A helical minibinder on the surface of a virion protein

How does a small protein hold a surface that offers so little to grip? This site on the target, a virion protein, is built from strands and loops. Acidic side chains crowd it, with a lone lysine among them, and between the acids lie mostly small residues: alanine, serine, threonine. A binder must answer the negative charge, satisfy exposed polar groups of the strands and loops, and still fit closely where the side chains are tiny.

Every structure and every effect on binding described here is inferred by computation, not observed in an experiment.

Target, virion protein: MVELGYFSKTWVVDVTAASDVFANPGNGQTFMLRADRKIHIARSVDNNAEATTGDCLLLADEPASFAMEVGGSIAFILADGETDGKIFITQVN
Starting minibinder: SFLSESGRRFREEYFKKARSIGAVRRQARRLLEQAESPEERRVAVERLEKRHARALGRELEKAVKEGILSKEEAREVAQPILEAIREAIAAANN

Modelled complex:
């Protein structure tokens, strides 16, 4: 029996070599992120975050859990040498 | 506008492998749907255009360093690529 968390909604967005953001849709929630490409990610306290290739590396299909503050976001960008891909962001209640 | 053979190949590969026009349009639509005012839409468009311009600049710099394009060829190919990106963003802003 799994009582410790729930997966309620998943967003699917493109990841490219141009940095993009996913803004927290609610109030201080936990999320799980996975990409089908190697990417870099950076969390921010607002929705102006920009990821660079110096930020945290996430390997393809490697899940990462994180929390976002109210008004926060997570930025993402392809690692060098990658082609366009998808990220999958799941809200964990 | 006229492009060298190397410039035409670079543009073709750029949109084929790394920065598809479909992905640009989807990014733009998502960000514009999140905007809550005309000012937020304008800021979102400007930000997205700037980020794509920086990404293109990095790829062009790499191509010049590797001898794939001359500096002149890189300048010449940048404009039609950016124009295609701006057109994709504008189409999403309907």
């Amino acid at each position: 029996m799994v009582e410790l968390g729930y997966f309620s909604k998943t967003w699917v967005v493109d990841v490219t070599a141009a940095s993009d953001v996913f803004a927290n849709p609610g109030n201080g929630q936990t999320f799980m992120l996975r990409a089908d490409r190697k990417i870099h990610i950076a969390r921010s306290v607002d929705n102006n975050a920009e990821a660079t290739t110096g930020d945290c590396l996430l390997l393809a299909d490697e899940p990462a859990s994180f929390a976002m503050e109210v008004g926060g976001s997570i930025a993402f960008i392809l690692a060098d040498g990658e082609t366009d891909g998808k990220i999958f962001i799941t809200q964990v209640n | 506008s006229f492009l060298s053979e190397s410039g035409r190949r670079f543009r073709e590969e750029y949109f084929k492998k790394a920065r598809s026009i479909g992905a640009v349009r989807r990014q733009a639509r998502r960000l514009l749907e999140q905007a809550e005012s005309p000012e937020e839409r304008r800021v979102a468009v400007e930000r997205l255009e700037k980020r794509h311009a920086r990404a293109l600049g990095r790829e062009l710099e790499k191509a010049v360093k590797e001898g794939i394009l001359s500096k002149e060829e890189a300048r010449e190919v940048a404009q039609p690529i950016l124009e295609a990106i701006r057109e994709a963003i504008a189409a999403a802003n309907n």

In the starting model, three binder helices supply the contacts. On helix 2, Arg26 pairs with target Asp14, and Arg30 pairs with target Asp20. On helix 3, Arg47, Arg51, His52, Arg54, Ala55 and Arg58 run along the target's loops. Between helices 1 and 2, a short loop carrying Arg19 and Ser20 lies by target Ala17 and Asp84. This is the first working design.

What happens if a flat, polar ring gives way to a flexible, sulfur-containing chain? The first round makes the mutation His52Met on helix 3, where His52 packs against target Ala18.

Prediction: the mutation is computed to be strongly unfavorable, and the working design stays as it is. The model no longer settles on a trustworthy placement, so no new contacts can be read. Methionine is also able to pack, so the loss may reflect the missing ring or its polarity, though one packing contact cannot settle that.

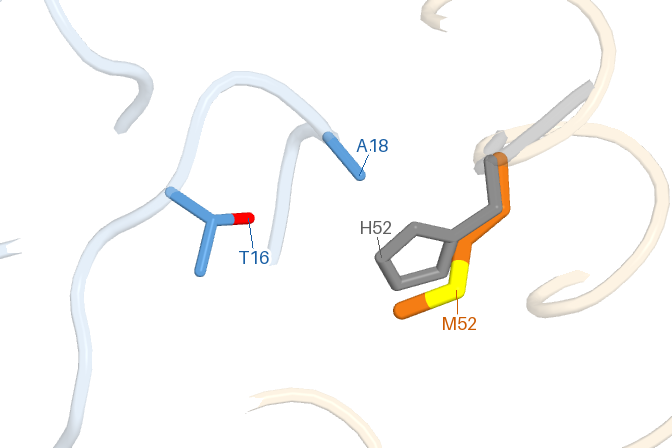
Close-up of His52Met laid onto the earlier design's pose, with target Thr16 and Ala18. In every panel, a dashed line is a polar contact in that particular model; the discussion ignores those that don't recur across predictions.

Can an aromatic ring replace a charged arm over an asparagine? Arg47, on helix 3, hydrogen-bonds to target Asn48 and packs against it. This round's mutation is Arg47Tyr.

Prediction: the modelled interface deteriorates badly, and Arg47 stays. The binding pose becomes uncertain. Tyrosine can still hydrogen-bond, but it carries no positive charge, a likely handicap beside so acidic a target.

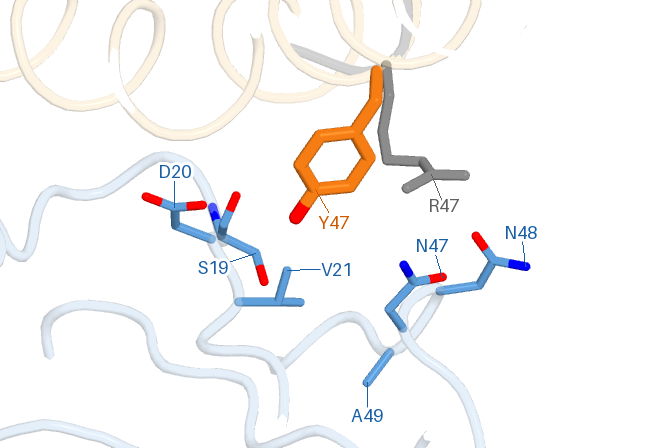
Close-up of Arg47Tyr laid onto the earlier design's pose, with target residues including Asn47, Asn48 and Ala49.

Does the middle of helix 2 need its charge? Arg26 forms a salt bridge with target Asp14, while sitting near the like-charged target Lys86. The mutation Arg26Ile removes both the attraction and the repulsion.

Prediction: the mutant ranks far lower than the working design, which keeps Arg26. No dependable pose emerges. The likely reason is that isoleucine, being apolar, leaves Asp14 without its charged partner.

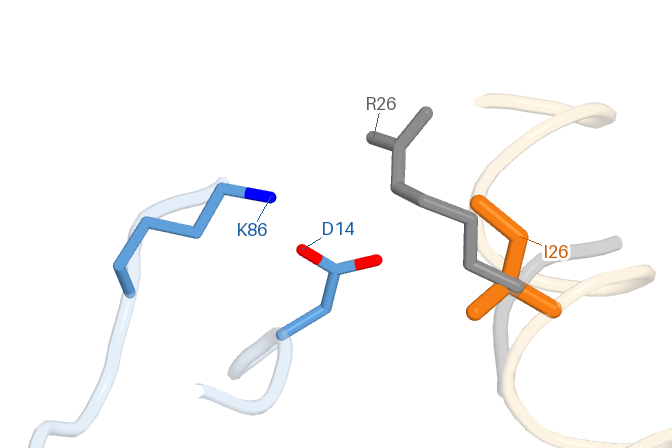
Close-up of Arg26Ile, with target Asp14 and Lys86.

Would a smaller nitrogen-bearing side chain do at the same place? Here the mutation is Arg26His, again replacing the partner of target Asp14 and neighbor of target Lys86.

Prediction: this too is expected to destabilize the complex severely, and the arginine remains. The model offers no reliable arrangement to inspect. Histidine is shorter than arginine and mostly uncharged at neutral pH, so it is probably a weaker partner for an acid.

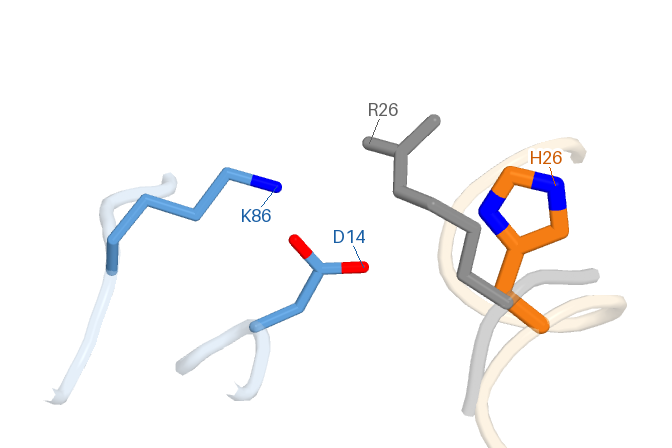
Close-up of Arg26His, with target Asp14 and Lys86.

What does the end of helix 1 prefer? Ala18 makes only slight contact with target Thr16 and Asp84. The mutation Ala18Asn puts a polar amide there.

Prediction: the mutant ranks lower, and Ala18 is kept. Its placement on the target is not resolved with confidence. So slight a starting contact does not explain the drop; perhaps a polar group is simply unwelcome here.

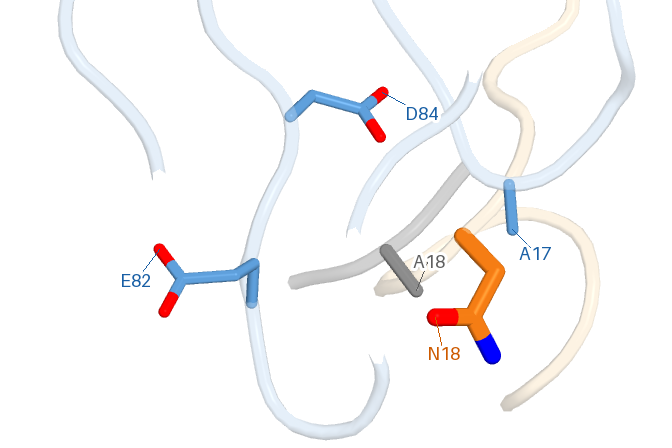
Close-up of Ala18Asn, with target Ala17, Glu82 and Asp84.

With acids nearby, might a positive charge suit this position? The mutation is Ala18Lys, starting from the same alanine and its faint touch on target Thr16 and Asp84.

Prediction: the mutation is predicted to be harmful, and the working design does not change. Once more the pose is too uncertain to yield contacts. A nearby acid evidently does not guarantee a gain from lysine, and the contacts do not say why.

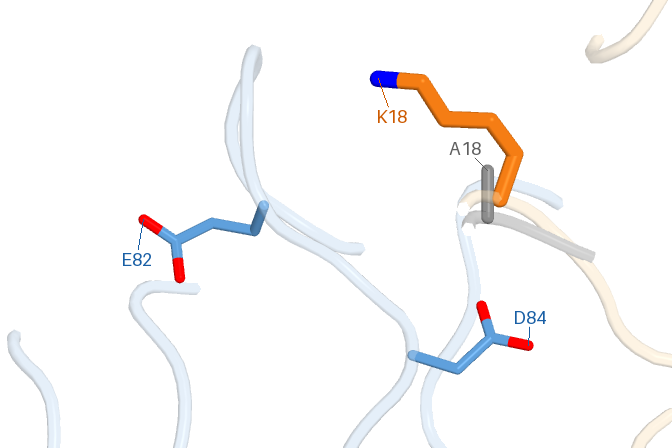
Close-up of Ala18Lys laid onto the earlier design's pose, with target Glu82 and Asp84.

How much can a side chain matter when it hardly reaches the target? Gln27, on helix 2, only grazes target Ala18 and Asp20. The mutation Gln27Leu keeps a similar size but removes the amide.

Prediction: the modelled interface deteriorates sharply, so Gln27 stays. No convincing pose is recovered. Leucine cannot hydrogen-bond to the nearby acid, which may contribute, but the slight contacts leave much of this large effect unexplained.

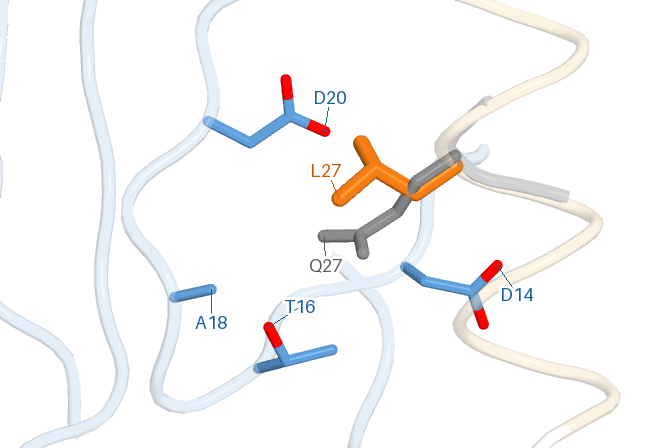
Close-up of Gln27Leu laid onto the earlier design's pose, with target Asp14, Thr16, Ala18 and Asp20.

If the charge is kept, does the shape of the charged group matter? Arg51, on helix 3, hydrogen-bonds to the backbone of target Asn48 and Ala49 and packs against target Glu50. The mutation is Arg51Lys.

Prediction: the change is computed to be unfavorable, and Arg51 is retained. The model cannot place the mutant firmly. Lysine keeps the positive charge but has fewer hydrogen-bonding groups than arginine, so it is probably less able to serve several backbone partners.

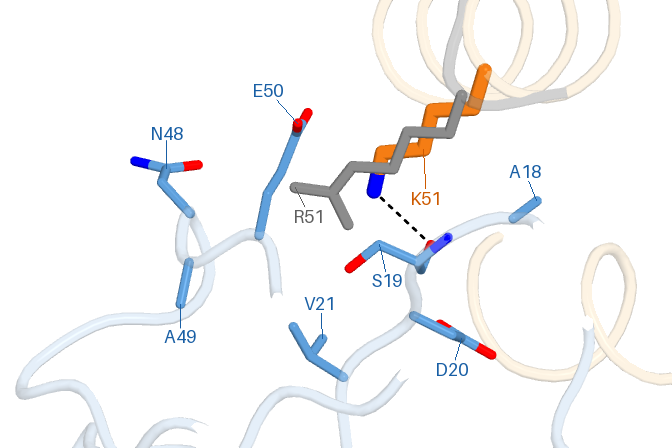
Close-up of Arg51Lys, with target residues including Asn48, Ala49 and Glu50.

What if the end of helix 1 receives a larger apolar side chain? Ala18 still barely meets target Thr16 and Asp84. This round's mutation is Ala18Leu.

Prediction: the mutant ranks higher and becomes the working design, so Leu18 is carried forward. Leu18 itself only brushes Asp84. Arg51 now packs on target Ala18, but it loses its hydrogen bond to the backbone of Ala49; the backbone bond between Lys17 and Asp84 and the packing of Ala55 on Ala18 also disappear. These contacts do not account for the gain. An apolar preference at this position is a reasonable inference, no more.

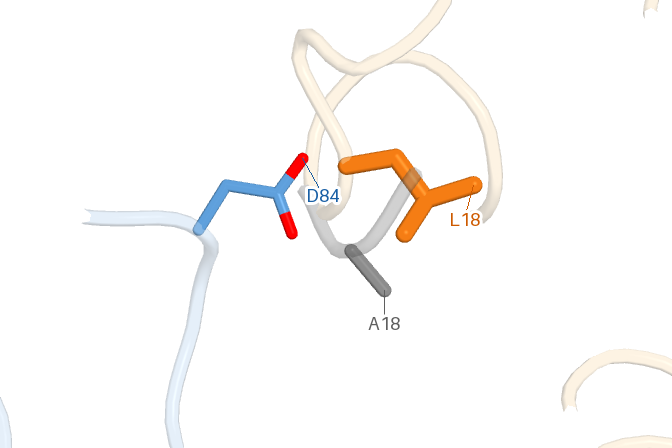
Close-up of Ala18Leu, with target Asp84.

Can a residue that touches nothing on the target still matter? Glu66, on helix 3, has no steady target contact. The mutation Glu66Lys reverses its charge.

Prediction: the mutation is predicted to be helpful, and Lys66 joins Leu18 in the working design. Lys66 makes no steady contact either, while binder Glu59 now lies near the like-charged target Asp80, which should not help. Since the target carries more acids than bases, a less negative binder may be repelled less at a distance.

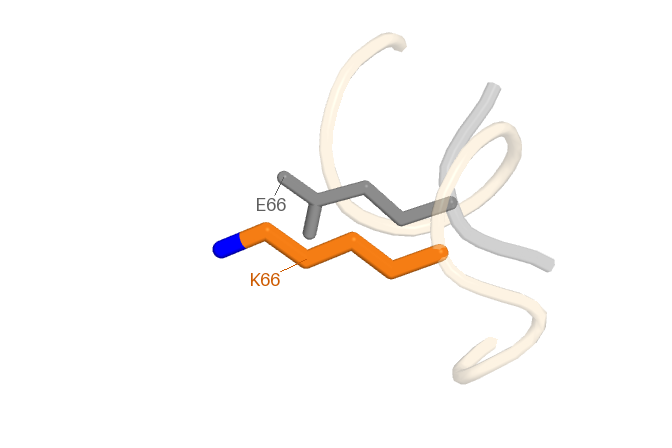
Close-up of Glu66Lys, with no target residue close enough to be drawn.

Are lysine and arginine interchangeable near the end of helix 1? In the working design, Lys17 barely meets target Thr83. The mutation is Lys17Arg.

Prediction: the mutant ranks far lower, and Lys17 stays. Arg17 still barely meets Thr83, but its neighbors shift. Leu18 loses a backbone bond with Asp84, and Arg19 gives up a hydrogen bond to the backbone of Glu82 and its packing on Asp84, packing on Thr16 instead; Arg30 gains packing on Val13. With the charge unchanged, arginine's bulkier head group may be what disturbs the surroundings.

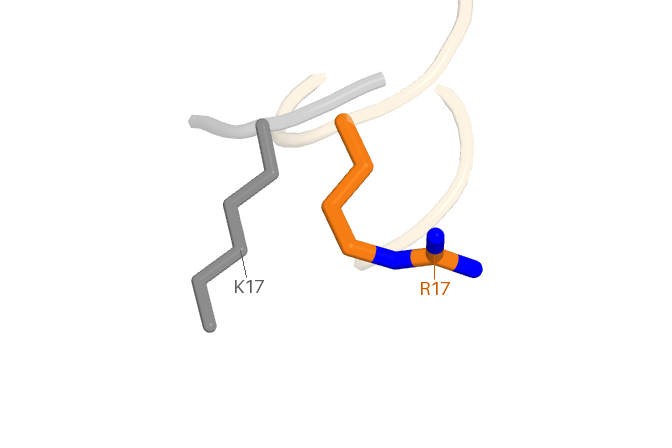
Close-up of Lys17Arg, with no target residue close enough to be drawn.

Should a charged side chain in the loop be traded for a small apolar one? Arg19 forms a salt bridge with target Asp84, packs on it, and hydrogen-bonds to the backbone of target Glu82. The mutation is Arg19Val.

Prediction: the modelled interface improves, and Val19 is carried forward with Leu18 and Lys66. Val19 packs on target Thr16 and Ala17. Lys17 now packs on Thr83 and regains its backbone bond with Asp84, while the backbone of Leu18 switches its partner from Asp84 to Ala17. In exchange, Gln27 loses a hydrogen bond to Thr16, and Arg47 loses one to Asn48. A compact apolar side chain probably suits these small neighbors, enough to offset the lost salt bridge.

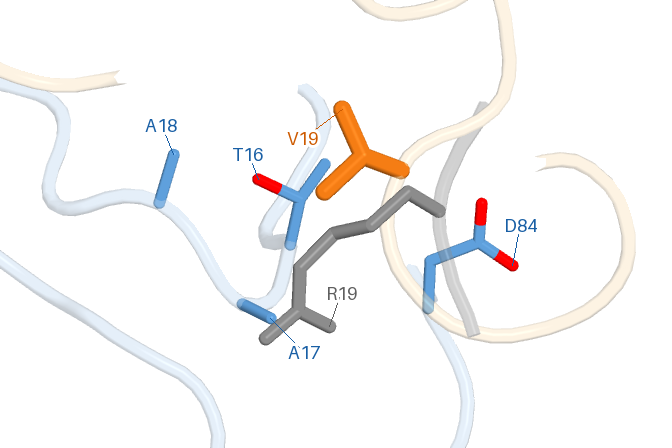
Close-up of Arg19Val, the old binder laid onto the new pose, with target Thr16, Ala17, Ala18 and Asp84.

Could a broad aromatic side chain take over on helix 2? Arg30 packs on target Val13, forms a salt bridge with target Asp20, and hydrogen-bonds to the backbone of target Val21. The mutation is Arg30Trp.

Prediction: the change is expected to destabilize the complex strongly, and the working design keeps Arg30. The mutant's position on the target is left in doubt. Tryptophan might pack, but it has no charge with which to answer Asp20, a likely cause of the loss.

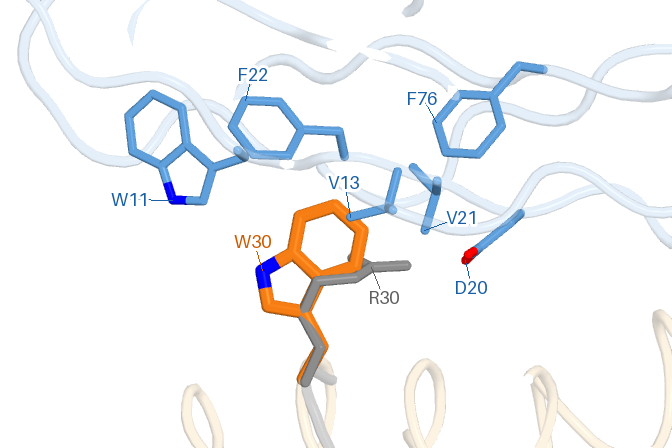
Close-up of Arg30Trp laid onto the earlier design's pose, with target residues including Val13, Asp20 and Val21.

Does more apolar surface help where helix 3 meets a small residue? Ala55 packs on target Ala18. The mutation is Ala55Leu.

Prediction: the mutation is computed to be highly unfavorable, and Ala55 stays. Yet Leu55 packs on both Ala17 and Ala18, and Ser20 gains a hydrogen bond to Asp84. Elsewhere, Lys17 loses its packing on Thr83 and its backbone bond with Asp84, and Val19 loses its packing on Ala17. Leucine's extra bulk may push neighboring contacts out of place.

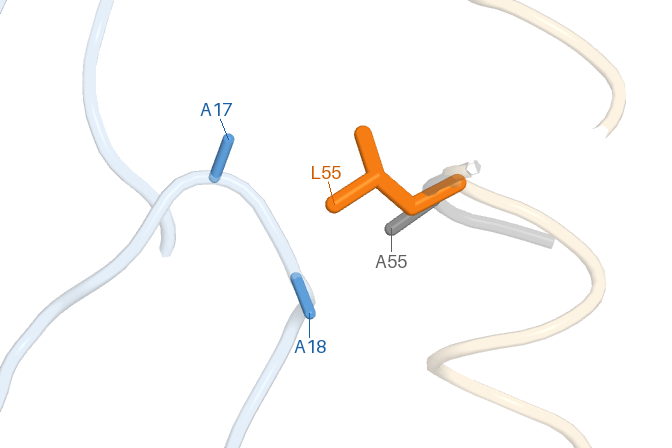
Close-up of Ala55Leu, with target Ala17 and Ala18.

Now that the surroundings have changed, is the charge at position 26 still needed? Arg26 keeps its salt bridge with target Asp14 and its place near target Lys86. The mutation Arg26Ile is made in the updated working design.

Prediction: the mutant again ranks far lower, and Arg26 remains. No settled pose appears. As before, an apolar side chain probably leaves Asp14 unanswered, and the mutations carried forward do not compensate.

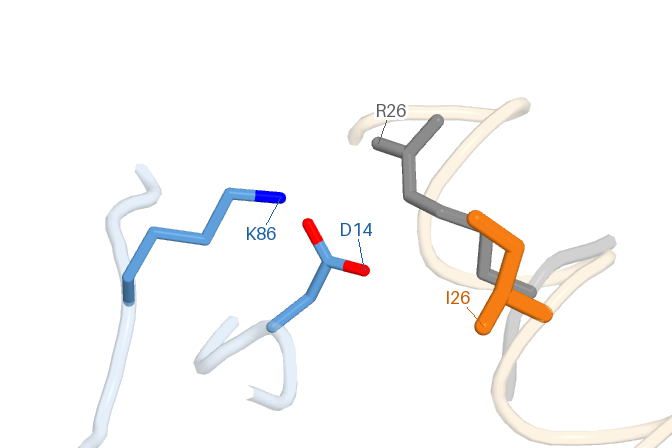
Close-up of Arg26Ile laid onto the earlier design's pose, with target Asp14 and Lys86.

If leucine is accepted at position 18, is a larger aromatic residue as good? Leu18 packs on target Ala17 and shares a backbone hydrogen bond with it. The mutation is Leu18Tyr.

Prediction: the modelled interface deteriorates, and Leu18 is kept. Tyr18 preserves the backbone bond but not the packing on Ala17; Ser20 gains a hydrogen bond to Asp84. Tyrosine is larger and carries a polar hydroxyl, so it may fit less well beside the small alanine.

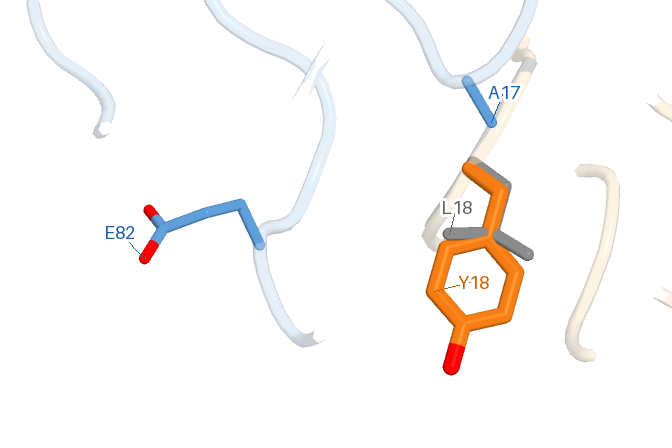
Close-up of Leu18Tyr, with target Ala17 and Glu82.

And can histidine replace Arg26 in this updated setting? The arginine's salt bridge with target Asp14 and its closeness to target Lys86 are unchanged. The mutation is Arg26His.

Prediction: the mutation is predicted to be very harmful, and the arginine stays. This time a contact is visible: His26 hydrogen-bonds to Asp14. But Val19 loses its packing on Ala17, and Gln27 loses both its hydrogen bond to Asp20 and its packing there. A hydrogen bond from a mostly neutral histidine is probably a poor substitute for a full salt bridge.

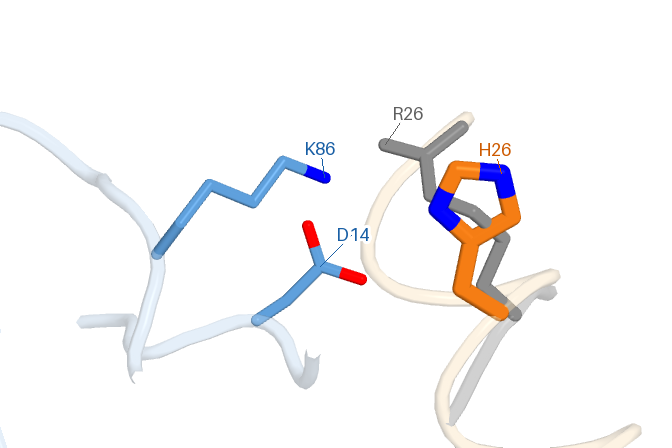
Close-up of Arg26His, with target Asp14 and Lys86.

The best design overall is therefore the starting binder with Ala18Leu, Glu66Lys and Arg19Val. It ranks far higher than the start, and its modelled interface is confident.

Final minibinder: SFLSESGRRFREEYFKKLVSIGAVRRQARRLLEQAESPEERRVAVERLEKRHARALGRELEKAVKKGILSKEEAREVAQPILEAIREAIAAANN

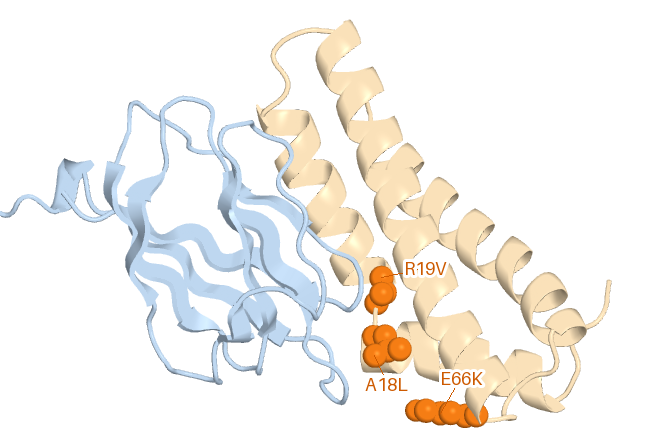
The whole final complex, target pale blue and binder pale orange, with the side chains that differ from the start as orange spheres.

What, then, does this target want from a binder? The predictions favor arginine at positions 26 and 30, facing target Asp14 and Asp20. At 26, neither an apolar residue nor histidine serves; at 30, only tryptophan has been tried. They favor arginine at 51 as well, where lysine's charge alone falls short. Arg47 is also best kept over tyrosine, though its hydrogen bond to Asn48 is absent from the final model, so that bond may not be the reason.

Near target Thr16 and Ala17, the predictions favor modest apolar side chains: leucine at 18, ahead of alanine, asparagine, lysine and tyrosine, and valine at 19, ahead of arginine. Where helix 3 meets Ala18, they favor small Ala55 over leucine and His52 over methionine. Gln27 and Lys17 also appear worth keeping, for reasons the contacts only partly show. Away from the interface, Lys66 suggests that shedding negative charge helps against an acidic target.

What to avoid is removing a charge that answers an acid in the middle of the site, adding bulk beside the alanines, or assuming that every acid needs a salt bridge: at position 19, valine is predicted to do better without one. Arg54, Arg58 and Lys62 also make polar contacts in the final model, but no mutation has tested them, so their importance remains open.